Biochemist: The target is the ubiquitin-like protein NEDD8-like protein 1, from Dictyostelium.

Target sequence: MLVKVSIHGQEYDLEVQPTDKIQEIKSKINELNGTPVEQIHPYIAGHAMKDGTTISDYPQIVEGSKIQVRVILKSQSDNSEKSEKSGKSEKDCILM

Starting nanobody sequence: EVQLVESGGGLVQAGGSLRLSCVASGITISNHQLAWYRQPPGNERDWVATIHRSVIAYADSVKGRFTVSRDNAKNTLYLQMNSLEPEDTATYYCWDNWNEIWGQGTLVTVSS

Computed backbone of the complex, before any changes:
């Protein structure tokens, strides 16, 4: 099935199967734009999609669904902004 | 201003019915993937139902009891809840997956 992935405000069409593991989705995203797999963090409705689960474990995902992807680009920034789970000034840099 | 506003929540006896509405303003939702989620007290937000074009999906816990629909002319998403059970007690949120916005929620309390 086709889904949309949103990465840095850009949308890509991605072909996925219900049996695809989340790690395989990250690999497909890496093939699309070269983002390293370890930097790829897909979300649906604000919840992180876990490695080891499949697309079918997220039954809210249907044909044409958009999956939000957070990318942590440490190599592009000398300032690692990865504070722990506290202290972020904006509530969330996911989508402001 | 873009908003989703839920309404129709309240206190209902087990076995009863409620119809929730989610009215969109500042955007047109007619071609969007829309969803209902719910947050039971003290728990995380759980998926309830998705509607996108002709595709409708439900969580197993609500299948056969809940029906999602929309009225594009009124820019409104609906959730018909029948045969309510105490475990359906939650704040219900609508979600527009295209615009990535939540409504403010409407509380449903089902008493036995």
């Amino acid at each position: 099935m086709l889904v949309k992935v949103s990465i840095h405000g850009q949308e890509y069409d991605l072909e996925v199967q219900p049996t695809d593991k989340i790690q395989e989705i990250k690999s497909k995203i890496n093939e699309l734009n070269g983002t390293p797999v370890e930097q790829i963090h897909p979300y649906i409705a604000g919840h992180a999609m876990k490695d080891g689960t499949t697309i079918s474990d997220y039954p809210q995902i249907v044909e044409g669904s958009k999956i939000q992807v957070r990318v942590i680009l440490k190599s592009q920034s000398d300032n690692s902004e990865k504070s722990e789970k506290s202290g972020k000034s904006e509530k969330d840099c996911i989508l402001m | 201003e873009v908003q989703l506003v839920e309404s129709g929540g309240g206190l209902v006896q087990a076995g009863g019915s409620l119809r929730l509405s989610c009215v969109a303003s500042g955007i047109t939702i007619s071609n969007h993937q829309l969803a209902w989620y719910r947050q039971p007290p003290g728990n995380e937000r759980d998926w309830v139902a998705t509607i996108h074009r002709s595709v409708i999906a439900y969580a197993d816990s609500v299948k056969g009891r809940f029906t999602v629909s929309r009225d594009n002319a009124k820019n409104t998403l609906y959730l018909q809840m029948n045969s309510l059970e105490p475990e359906d007690t939650a704040t219900y949120y609508c979600w527009d997956n295209w615009n990535e916005i939540w409504g403010q929620g409407t509380l449903v309390t089902v008493s036995s």

Structural biologist: Every structure and binding effect here is computed rather than measured.

Biochemist: Numbering sequentially along each chain, does the nanobody's W95V mutant hold onto the target as well as before?

Structural biologist: No, it is predicted to hold on far less well. W95 in CDR3 rests against target A45, and with valine no reliable binding pose emerges. Such a small partner probably needs a broad ring to cover it.

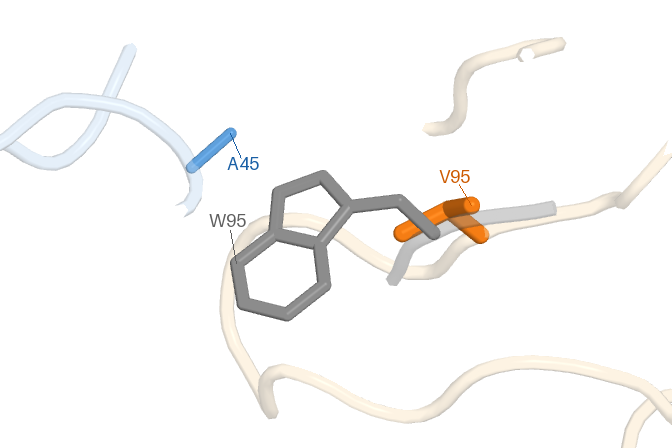
W95V beside target A45, with the old side chain gray, the new one orange and target residues blue. Each close-up shows one of several predicted models, with close polar atoms joined by dashes; the discussion ignores those that don't recur across predictions.

Biochemist: Is A57P with W98F a favourable change?

Structural biologist: Yes, favourable in the prediction, so this becomes the baseline. In CDR2, A57 only grazes target P59 and V62, whereas proline sits against V62. In CDR3, F98 keeps the backbone hydrogen bond to target K66 and also leans on that residue. Either mutation could be responsible.

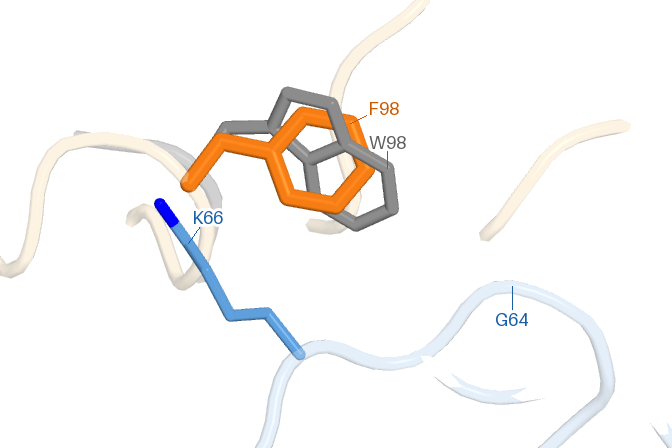
W98F with target G64 and K66.

Biochemist: Should Q33L go into the affinity-maturation round?

Structural biologist: Yes, it gives a large predicted boost and joins the baseline. Q33 in CDR1 hydrogen-bonds to target S65 and the K66 backbone. Leucine gives up those bonds but nestles against V62 and S65, while binder T50 gains a hydrogen bond to the target's Q60 backbone. Covering the greasy valine seems worth more than the glutamine's polar contacts.

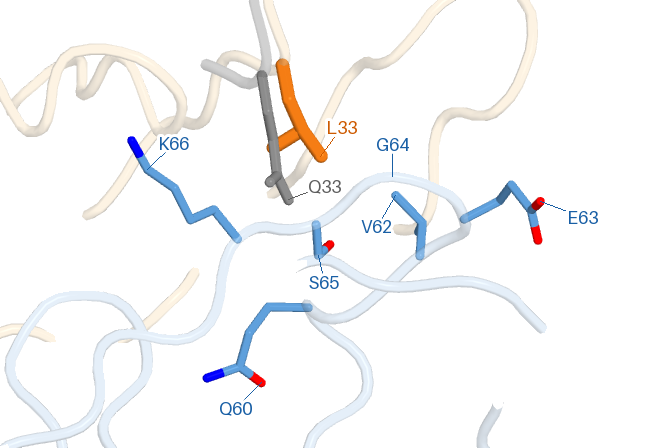
Q33L with target V62, S65 and K66.

Biochemist: Does the N97S mutant hold on as well?

Structural biologist: No, its modelled binding is far weaker, with no dependable pose. N97 in CDR3 lies against target K66 and hydrogen-bonds to its backbone. Serine is polar too, but may be too short to replace that amide.

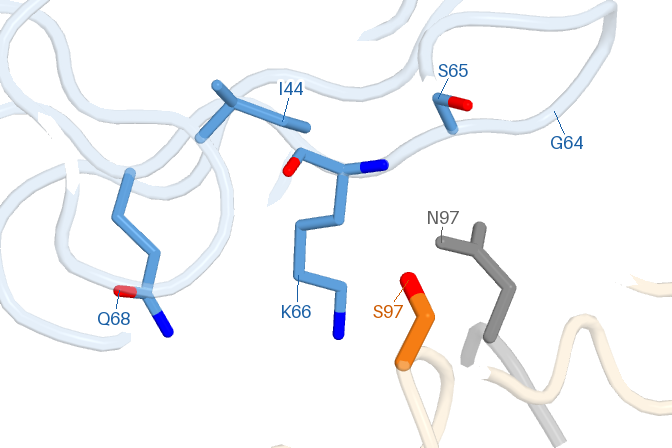
N97S near target S65 and K66.

Biochemist: Is F98V with E100T favourable?

Structural biologist: No, it is predicted to be strongly unfavourable. V98 keeps the backbone bond, and T100, also in CDR3, still touches target K66 and Q68, but the glutamate's salt bridge to K66 disappears. Binder N97 gains a bond to the target's G64 backbone, while binder V55 leaves target V62. The blame can't be divided between the mutations.

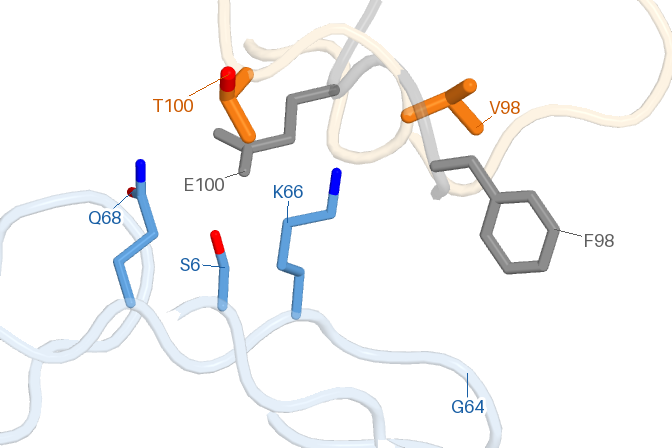
F98V and E100T with target G64, K66 and Q68.

Biochemist: Should T50Y with E100F go forward?

Structural biologist: No, the pair seems to undermine predicted binding severely, leaving no trustworthy pose. It removes both the CDR2 threonine that bonds to the target's Q60 backbone and the charge that pairs with target K66. Tyrosine may crowd the threonine's niche, but that isn't isolated.

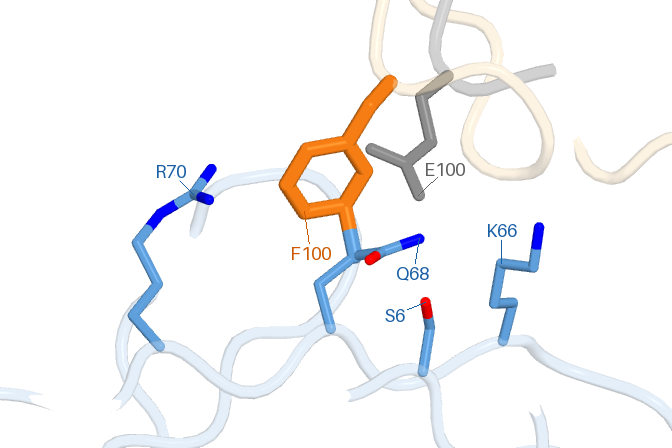
E100F near target K66 and Q68.

Biochemist: With L33I and P57T, does the nanobody hold on as well?

Structural biologist: No, far less well in the model. Isoleucine still meets target V62 and S65 and adds G64, but T57 only brushes V62, where proline fits snugly. Binder T50 gains contact with V62 as binder V55 loses it, so the hydrophobic cluster appears rearranged.

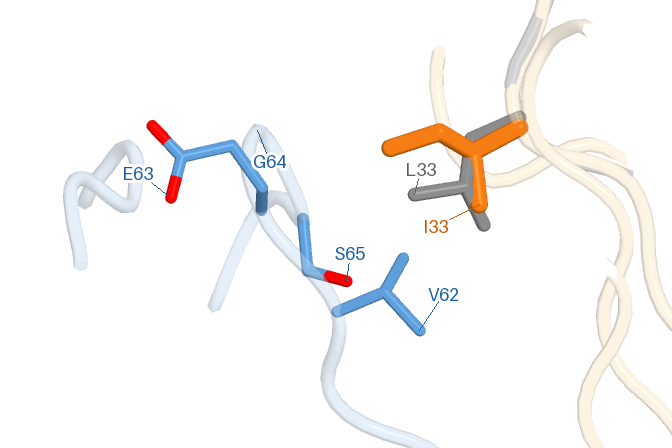
L33I with target V62, G64 and S65.

Biochemist: Is H52S favourable?

Structural biologist: No, it is computed to be unfavourable. H52 in CDR2 hydrogen-bonds to the backbone of target E63. Serine loses that bond and hardly reaches even V62, which suggests that length matters here.

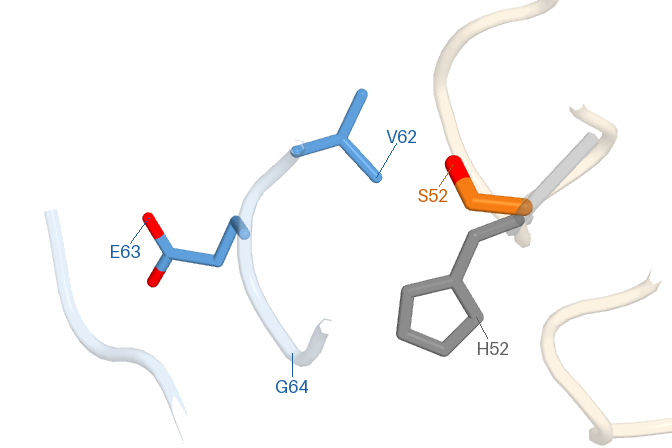
H52S with target V62, E63 and G64.

Biochemist: Should N97P go into maturation?

Structural biologist: No, predicted binding drops sharply and no convincing pose remains. Proline has no hydrogen-bond donor to offer the target's K66 backbone, and its ring may also distort CDR3.

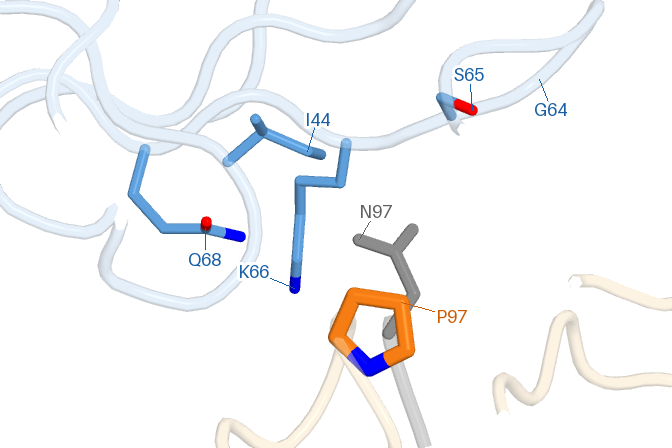
N97P laid onto the earlier design's pose, near target S65 and K66.

Biochemist: Does the L33E and T50R mutant keep its hold?

Structural biologist: No, it is expected to bind far worse, and the model can't place it with confidence. Charges replace both the leucine against target V62 and the threonine bonded to the target's Q60 backbone. Burying them near a hydrophobic side chain is probably costly, though either might suffice.

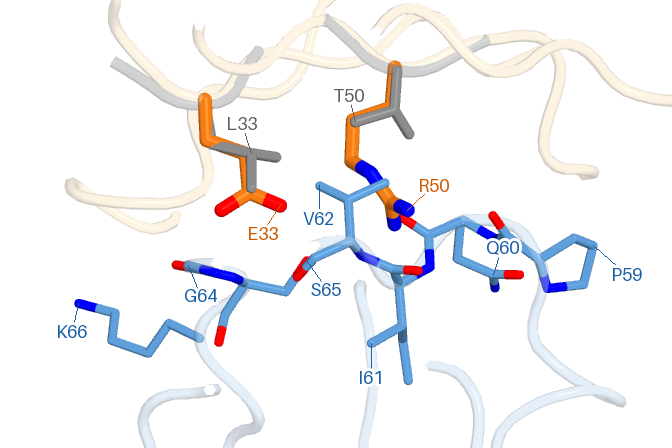
L33E and T50R laid onto the earlier design's pose, near target Q60, V62 and S65.

Biochemist: Is F98W, restoring the original residue, favourable?

Structural biologist: Yes, the prediction is favourable, and this is the new baseline. Tryptophan keeps the backbone bond to target K66, reaches K4 and hydrogen-bonds to the G64 backbone, presumably through a ring NH that phenylalanine lacks. Binder L33 and N97 also gain contact with target G64 and S65, respectively. This hints that A57P drives the earlier pair's gain.

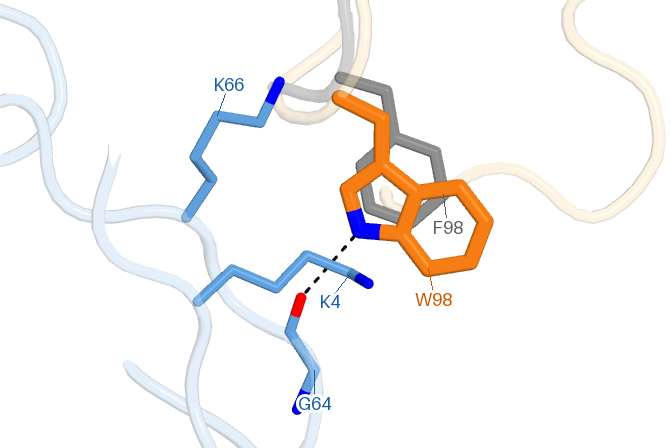
F98W with target K4, G64 and K66.

Biochemist: Should L33I alone go forward?

Structural biologist: No, it seems to weaken modelled binding. Both isomers touch target V62, G64 and S65, but binder T50 again gains V62 while binder V55 loses it. Branching closer to the backbone may disturb how the neighbours fit.

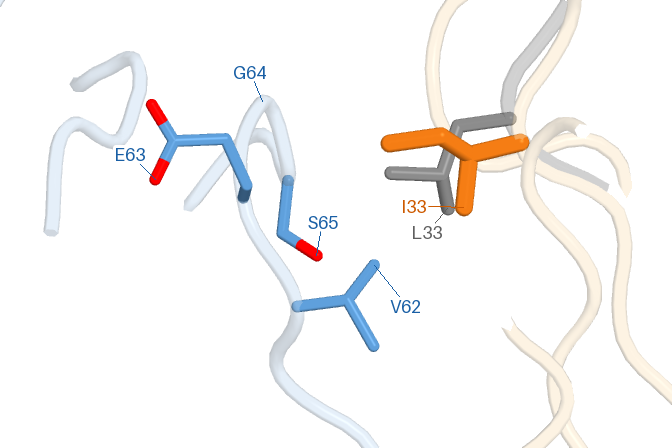
L33I with target V62, G64 and S65.

Biochemist: Does the P57W mutant hold on as well?

Structural biologist: No, it is predicted to hold on less well. Tryptophan still contacts target V62, but binder V55 no longer does, and binder T50 loses its bond to the target's Q60 backbone. The bulky ring probably nudges CDR2 out of place.

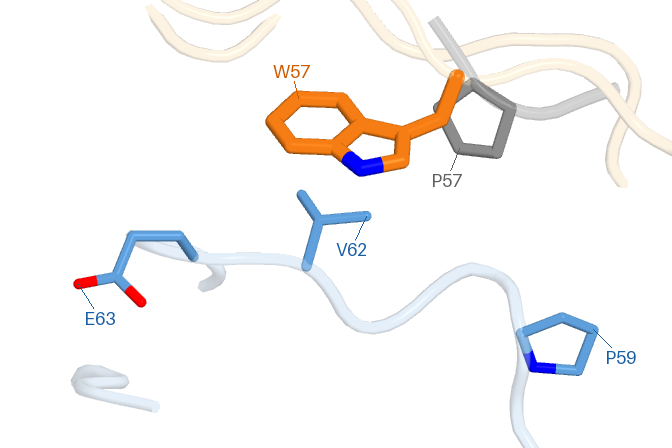
P57W with target P59, V62 and E63.

Biochemist: Is P57V with N97K favourable?

Structural biologist: No, it is highly unfavourable in the prediction, with no reliable pose. It replaces the proline against target V62 and the asparagine against S65 and K66. Given the single mutants at 97, I suspect the lysine, which also brings positive charge near target K66, but valine may contribute.

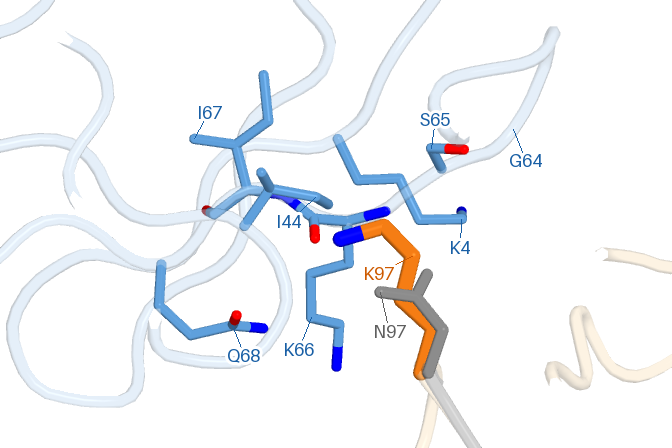
N97K laid onto the earlier design's pose, near target K4, S65 and K66.

Biochemist: Should E100Y go into maturation?

Structural biologist: It's optional, since predicted binding is about the same, and the baseline keeps glutamate. Tyrosine stays against target Q68 but loses K66 and the salt bridge, while binder W98 loses target K4. The contacts don't explain why this costs so little, but the salt bridge looks dispensable.

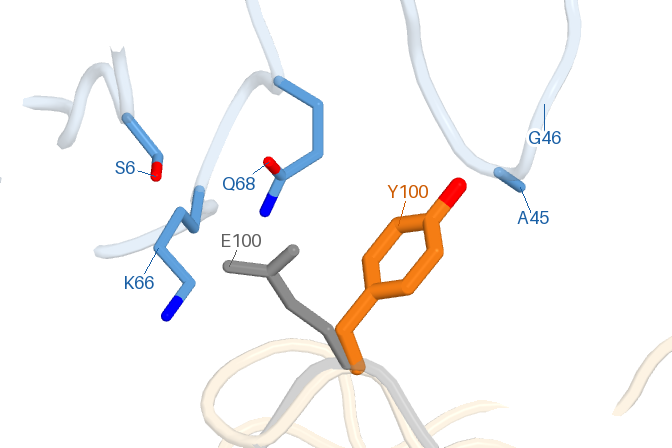
E100Y with target K66 and Q68.

Biochemist: Does the T50P and N97V mutant hold on as well?

Structural biologist: No, its computed binding is far poorer, without a credible pose. Neither new side chain can hydrogen-bond, whereas the old residues bond to the target backbone at Q60 and K66. Either loss could be decisive.

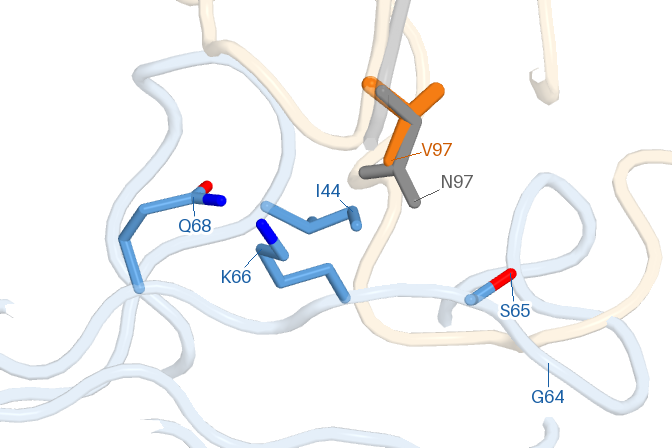
N97V laid onto the earlier design's pose, near target S65 and K66.

Biochemist: Which design comes out best overall?

Structural biologist: The one carrying Q33L and A57P, with W98 restored. It has a confidently modelled interface and is predicted to bind far better than the start.

Its sequence is: EVQLVESGGGLVQAGGSLRLSCVASGITISNHLLAWYRQPPGNERDWVATIHRSVIPYADSVKGRFTVSRDNAKNTLYLQMNSLEPEDTATYYCWDNWNEIWGQGTLVTVSS

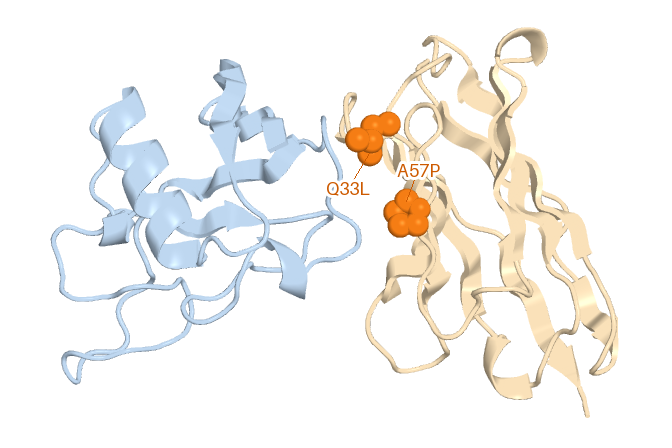
The final complex, with the target pale blue, the binder pale orange and side chains differing from the start as orange spheres.

Biochemist: So what does this target want from a binder?

Structural biologist: The predictions favour a close hydrophobic fit around target V62, from binder L33, V55 and P57. Around it, they favour hydrogen bonds to the target's backbone: binder T50 to Q60, H52 to E63, W98 to G64, and both N97 and W98 to K66. Binder W95 covers target A45 alongside framework Y37 and W102, while framework W47 rests on target P59 and Q60. Position 100 accepts glutamate or tyrosine against target Q68.

They disfavour replacing N97, shrinking W95 or H52, and putting isoleucine at 33 or tryptophan at 57. Bulk, charge or proline at 50 and charge at 33 also look risky, though that evidence comes only from paired mutations.